# Side-chain changes in a minibinder against Paraglaciecola YfcL

Target, the YfcL protein from Paraglaciecola: MTITTIVEHAETYFSDVVDKGSDQQLFIAGYLHGHFSLVLATVAQQNMQSVEQFKAVLLASLENAFAKQELELQDQIETKTLVDQLFSLESVLA

Starting 65-residue binder: SLLDLIEAMLKQMERVLDKMIAAINKSDDDDDDTVKKLKKGVKYKEPEIKEVEKILEKMKEEEKQ

Predicted starting complex, target first:
């Protein structure tokens, strides 16, 4: 599994949410997509190729934001669940 | 290429922002929990778009070297 593959699957999911997602799905996916996009740009600038490192940086970014209480606990749980789904490629099937 | 993927993601960020704004504007109830969350989402999205644009521009300049 490559970073490119994960990005392509994630963008398909985000596009689907933009087209026909609920307002809650839009909020969660949009929140994650912002972190996802910024982290990808940052790791690409550093020539990082490890999917595991990419996921670790993404989760660290989210945990830092969660520590600032940007999201309620349930929304934090939903966001992290979505991360796991996108990196397991199972989110495309949902 | 990875630059192409980041550029596509940036366009998707803009589409997400527009969709969030549209959903906020369709709501009659500003006190709704989801509407409040979408307003926060819009607030976070604009600085994130600017940050990604800066990184993309730096990467494009590095590719020319």
């Amino acid at each position: 599994m490559t970073i490119t593959t994960i990005v392509e699957h994630a963008e398909t999911y985000f596009s689907d949410v933009v087209d026909k997602g609920s307002d809650q799905q839009l909020f969660i996916a949009g929140y994650l997509h912002g972190h996802f996009s910024l982290v990808l740009a940052t790791v690409a600038q550093q020539n990082m190729q490890s999917v595991e490192q990419f996921k670790a940086v993404l989760l660290a970014s989210l945990e830092n934001a969660f520590a600032k209480q940007e999201l309620e606990l349930q929304d934090q749980i939903e966001t992290k669940t979505l991360v796991d789904q996108l990196f397991s490629l199972e989110s495309v099937l949902a | 290429s990875l630059l192409d993927l980041i550029e596509a993601m940036l366009k998707q960020m803009e589409r997400v922002l527009d969709k969030m704004i549209a959903a906020i504007n369709k709501s009659d109830d500003d006190d709704d929990d989801t509407v409040k969350k979408l307003k926060k989402g819009v607030k976070y999205k604009e600085p994130e778009i600017k940050e990604v644009e800066k990184i993309l521009e730096k990467m494009k300049e590095e590719e020319k070297q």

The site was mostly helical, centered on the target stretch from D23 to Q45 and flanked by I3 to D19, E70 and D75. Two binder helices lay against it: helix 1 carried contacts from L2 to M20, and helix 2 from T34 to M59. All structures and effects on binding came from computation, not measurement. Each mutant was compared with its parent, the best design up to that point.

## The surface around target G30 and S37

M9A/V16H/K45F was predicted to strengthen binding and became the parent. On helix 1, V16 had only grazed the target, whereas H16 packed against target V18, L26, A29 and G30 and hydrogen-bonded to the backbone of L26 and G30. On helix 2, F45 traded lysine's backbone hydrogen bond for packing on target H33 and G34, while A9 gave up most of methionine's contacts. Glycines leave a helix backbone exposed, which may suit flat rings, but no single mutation could be credited.

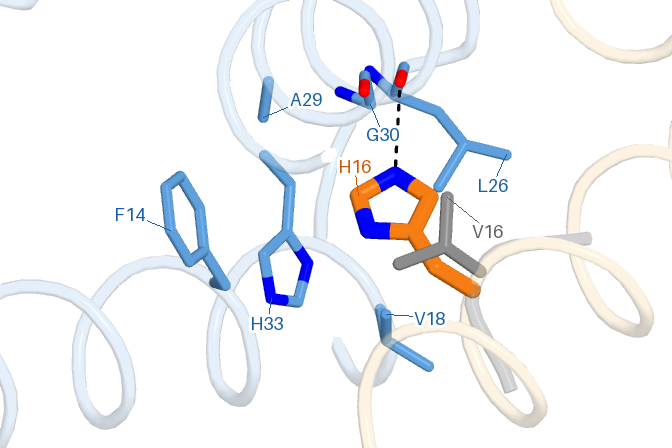
V16H near target V18, L26, A29, G30 and H33, with the old side chain gray, the new one orange and target residues blue. Each close-up shows one of several predicted models, with close polar atoms joined by dashes; the description keeps to bonds found in a majority of the models.

L38W/V52T/M59L, all on helix 2, was expected to be a much weaker binder and was dropped. W38 and L59 kept their predecessors' partners, but the more polar T52 largely withdrew from target S37 and L38. Binder F45 also lost its packing on target H33 and G34.

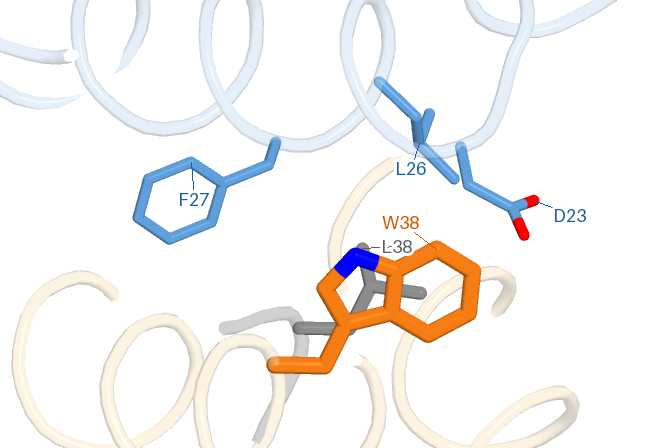
Binder L38W beside target D23, L26 and F27.

K19L/F45Y/E48L was predicted to diminish binding, so the parent stayed. L19 still packed on target V18 and L26, but could not make lysine's hydrogen bond to the V18 backbone. Y45 added a hydrogen bond to target H33, evidently without offsetting the losses, and L48 lay on target G34 as glutamate had.

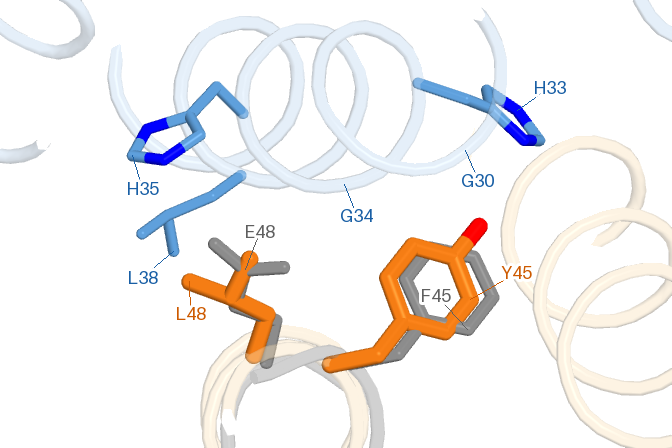
F45Y and E48L near target G30, H33 and G34.

A8L/V52I was expected to enhance affinity and was carried forward. L8 reached target E11, where alanine had made no steady contact. I52 kept valine's packing on target S37 and L38 and extended it to A41, and binder H16 gained a hydrogen bond to target H33. Both slightly longer nonpolar side chains plausibly covered surface that had been left open.

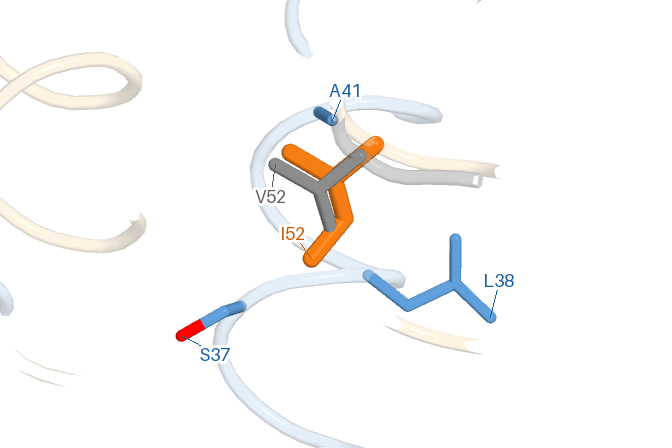
V52I against target S37, L38 and A41.

K11A/Q12G, on helix 1, was predicted to boost binding and gave the next parent. Binder position 11 had no steady target contact before or after, and G12 lost most of glutamine's packing on target E11. Elsewhere, binder H16 packed on target H33 and binder L5 reached target I3. Removing bulk may have let the helix settle, although the mutated residues' own contacts did not explain the gain.

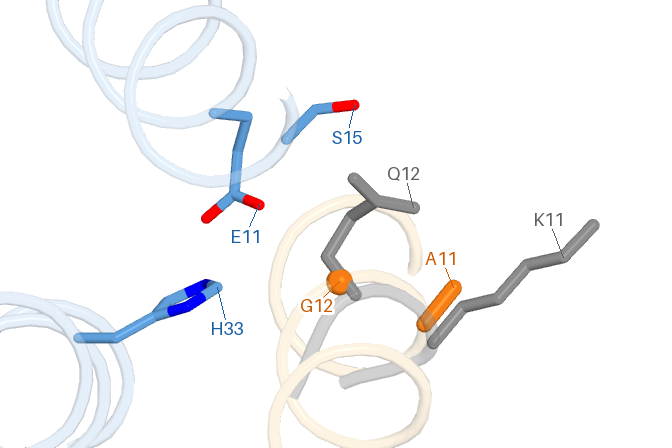
Q12G and K11A near target E11, S15 and H33.

## The patch at target D23, L26 and F27

L2M/L38W/Y44R was expected to hurt and was not kept. M2 touched target A44 as leucine had, and W38 added a hydrogen bond to the target D23 backbone. R44 stayed on target Y31 but lost tyrosine's packing and backbone hydrogen bond at target E70. Binder K37 also lost its hydrogen bond to target Q24.

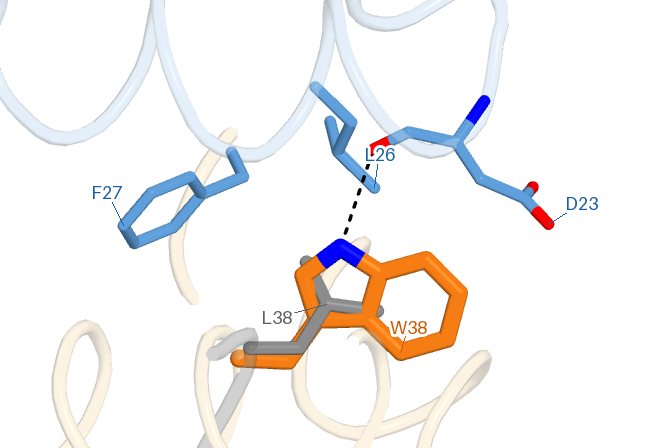
Binder L38W next to target D23, L26 and F27.

L38W/Y44R was predicted to weaken binding sharply and was discarded. R44 again let go of target E70, and this time W38 lost target F27 and formed no hydrogen bond. Binder H16 no longer packed on target H33.

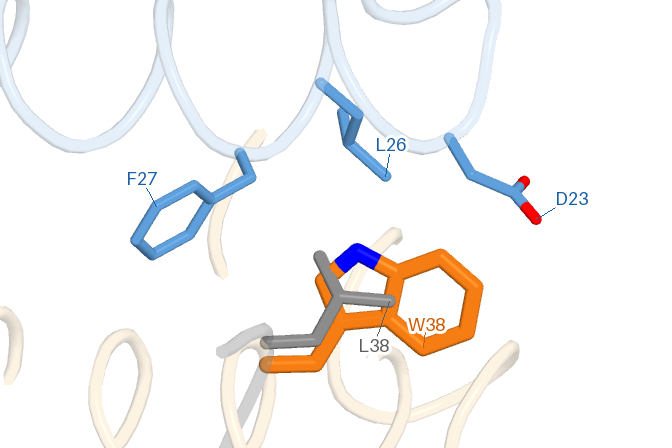
Binder L38W with target D23, L26 and F27.

A23V/L38W was expected to reduce affinity greatly, leaving the parent in place. Like alanine, binder V23 only brushed target D23 and L26. W38 kept leucine's partners, but nearby binder T34 came off target D23, possibly because of crowding.

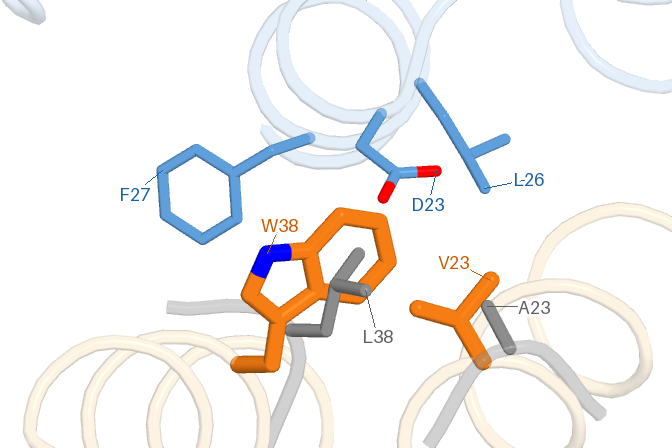
Binder L38W and A23V near target D23, L26 and F27.

L2M/L38W was predicted to be a far weaker binder and was set aside. M2 reached nothing new. W38 hydrogen-bonded to the target D23 backbone, but binder H16 lost both its packing and its hydrogen bond with target H33. The large indole may have shifted how the binder sat.

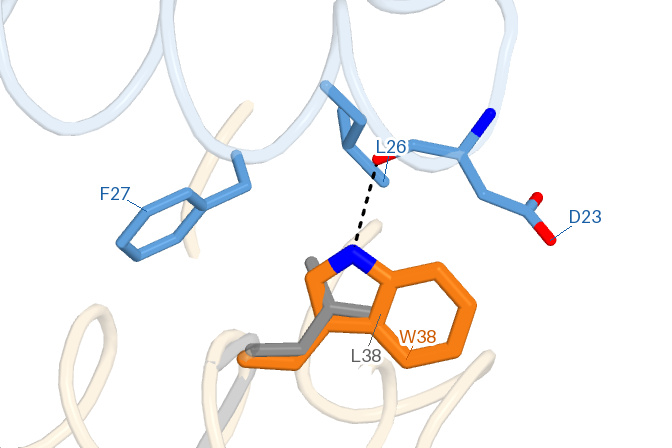
Binder L38W alongside target D23, L26 and F27.

L38W/E48H was expected to hurt considerably and was not retained. H48 extended glutamate's contact from target G34 to target L38. W38, however, lost target F27, binder T34 left target D23, and binder H16 stopped packing on target H33.

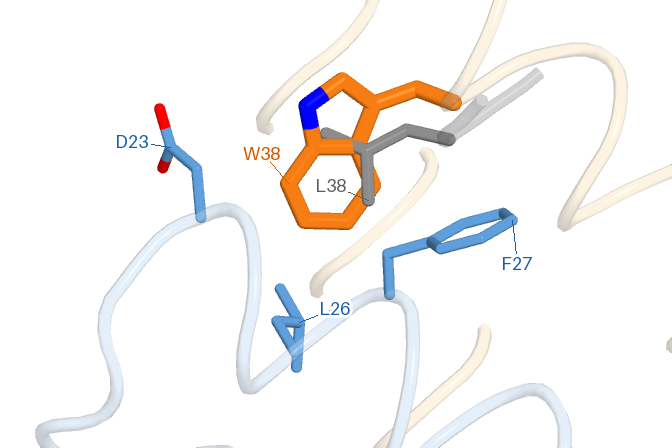
Binder L38W by target D23, L26 and F27.

L8N/K37M/Y44R was predicted to diminish binding strongly, and the parent was kept. Binder K37 had formed a salt bridge with target D75 and a hydrogen bond with Q24; the uncharged M37 only packed on Q24 and F27. N8 loosened leucine's contact with target E11. R44 formed a salt bridge with target E70 and a hydrogen bond to H35, which apparently did not compensate.

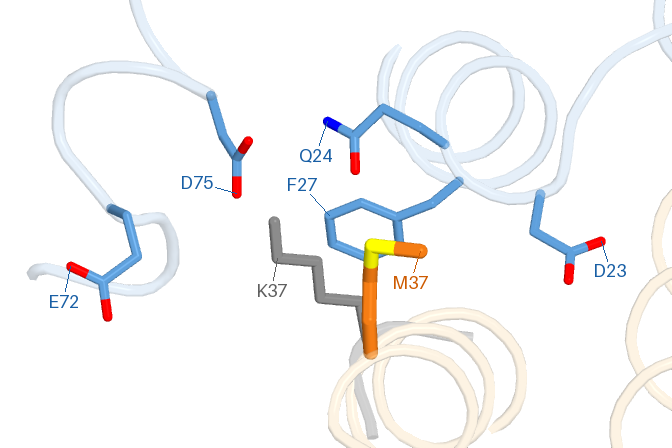
K37M near target Q24, F27 and D75.

## The ridge from target G34 to A44

E48F/I52M was expected to be a much weaker binder and was dropped. F48 spread from target G34 onto H35 and L38, but M52 lost isoleucine's contact with target A41, and binder M13 came off target G34. Flexible methionine may have filled this spot less well than branched isoleucine, or the new ring may have held the helices apart.

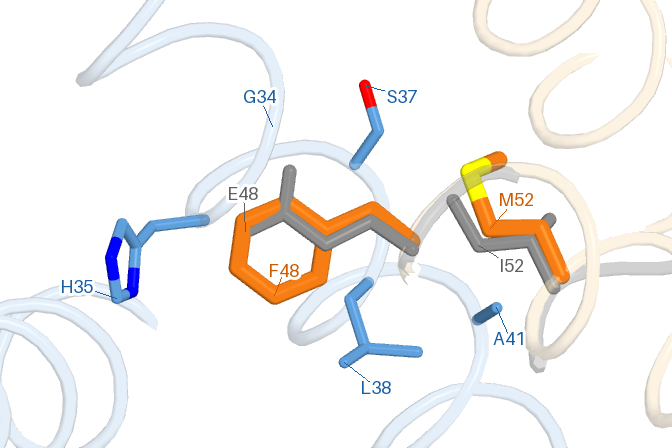
I52M and E48F against target G34, H35, S37, L38 and A41.

L2W/I6Y/L8V was predicted to weaken binding markedly and was not carried forward. W2 added packing on target I3, L40 and V43, Y6 exchanged target A44 for a hydrogen bond to the A41 backbone, and V8 stayed on target E11. Further along helix 1, L5, M13 and H16 lost packing on target I3, G34 and H33, respectively. The bulky rings may have levered the helix out of position.

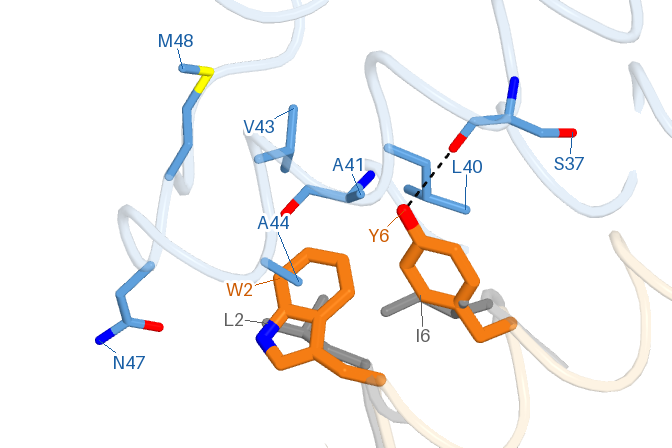
I6Y and L2W near target L40, A41, V43 and A44.

F45R/I52V was expected to reduce affinity substantially, so the parent remained. R45 kept phenylalanine's contact with target G30 and added a backbone hydrogen bond there. The shorter V52 no longer reached target A41, and binder H16 lost its hold on target H33. The outcome fitted a preference for the F45 and I52 pair without separating their contributions.

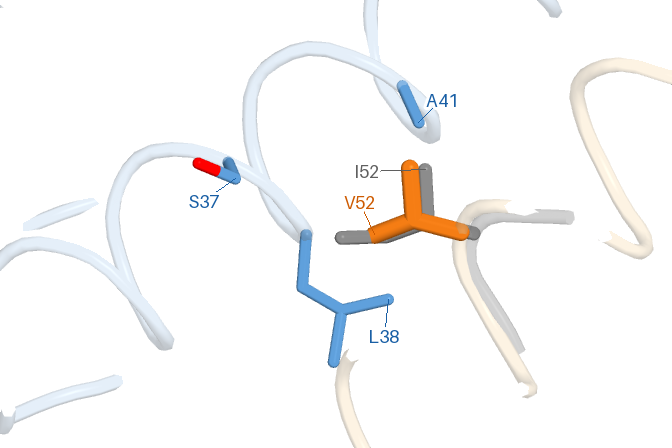
I52V beside target S37, L38 and A41.

I6Y/A9Y/F45Y was predicted to hurt badly and was discarded. Y9 made far more contact than alanine, packing on target V7, E11, F14, H33, F36 and S37, and each new tyrosine hydrogen-bonded to target backbone. Yet Y6 lost target A44, binder L5 left target I3 and T4, and binder M13 left target S37. Once more, added bulk seemed to displace the existing fit of helix 1.

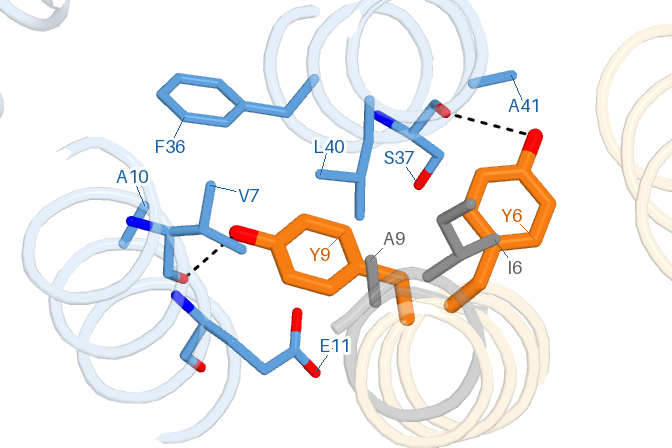
A9Y and I6Y against target V7, E11, F36, S37, L40 and A41.

## The edges at target D23 and Q45

A22D/L38W was predicted to weaken binding and was not kept. Binder position 22 made no steady target contact as either residue. W38 retained leucine's partners and hydrogen-bonded to the target D23 backbone, while binder H16 again lost its packing on target H33.

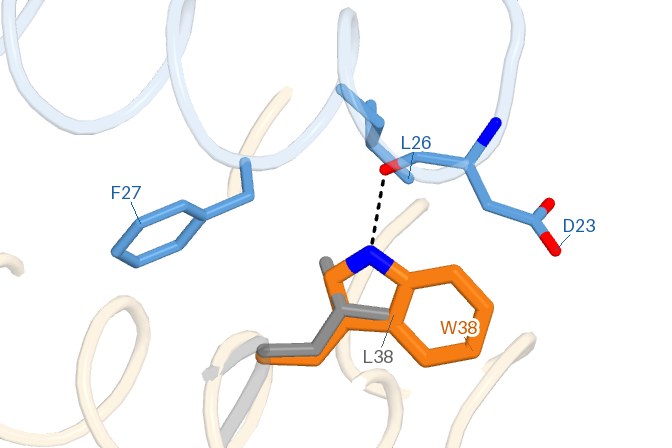
Binder L38W near target D23, L26 and F27.

L38W/M59L was expected to diminish binding greatly and was set aside. L59 kept target Q45 but lost A44, W38 gained no partner, and binder H16 stopped packing on target H33. Tryptophan at binder position 38 was never tried alone, but every mutant carrying it fell behind its parent, suggesting that it suited this patch less well than leucine.

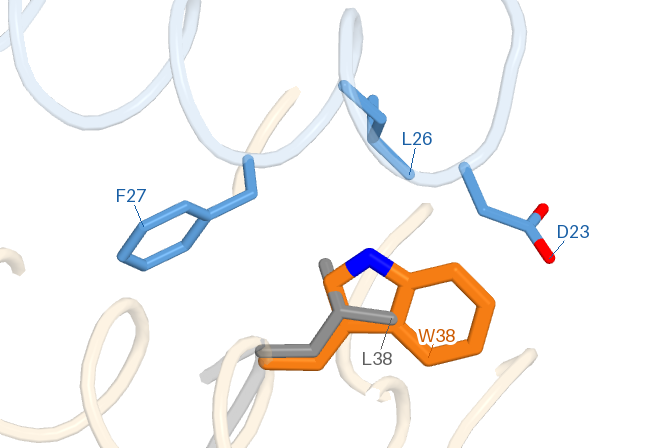
Binder L38W at target D23, L26 and F27.

K19R/K58M/M59I was predicted to leave binding about the same and did not replace the parent. R19 kept lysine's packing and added hydrogen bonds to the backbone of target V18 and G21. M58 only grazed target Q45, as lysine had, and I59 lost target A44. The gains and losses may have cancelled, or each may have mattered little.

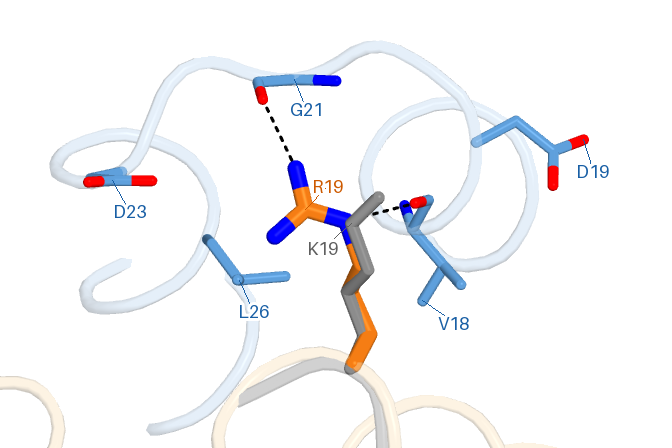
K19R near target V18, G21 and L26.

## The interface as a whole

The best design carried A8L/M9A/K11A/Q12G/V16H/K45F/V52I. It was expected to be a far stronger binder than the starting design, and its interface was modelled with confidence.

Its sequence: SLLDLIELALAGMERHLDKMIAAINKSDDDDDDTVKKLKKGVKYFEPEIKEIEKILEKMKEEEKQ

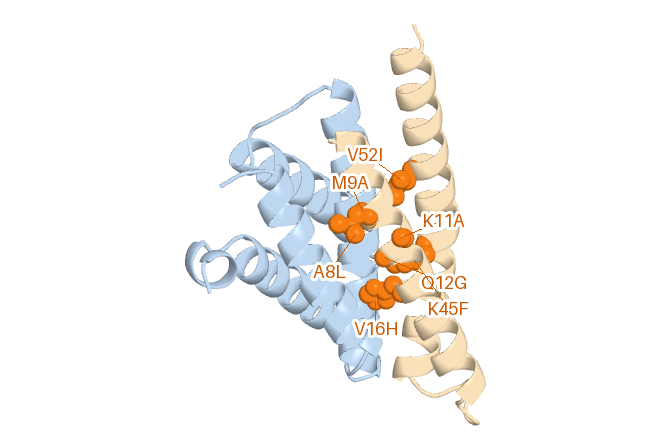
The final complex, with the target pale blue, the binder pale orange and side chains that differ from the start as orange spheres.

Because mutations came in groups, preferences at single positions remained inferences. On binder helix 1, the predictions favored histidine at 16, which combined packing with hydrogen bonds across target L26, G30 and H33. They also favored aliphatic residues at 2, 5, 6 and 8, methionine at 13, and small residues at 9, 11 and 12.

On binder helix 2, they favored leucine at 38 against target D23, L26 and F27, phenylalanine at 45 over target G30, and isoleucine at 52 across target S37, L38 and A41. Lysine at 37 suited target Q24 and D75, and tyrosine at 44 suited target Y31 and E70.

The predictions argued against tryptophan at binder position 38, large aromatics at 2, 6, 9 and 48, arginine at 44, and threonine, valine or methionine at 52. Extra contacts from a bulky side chain generally came with losses elsewhere, so the modelled target favored a close fit along both helices over a larger footprint at any one position.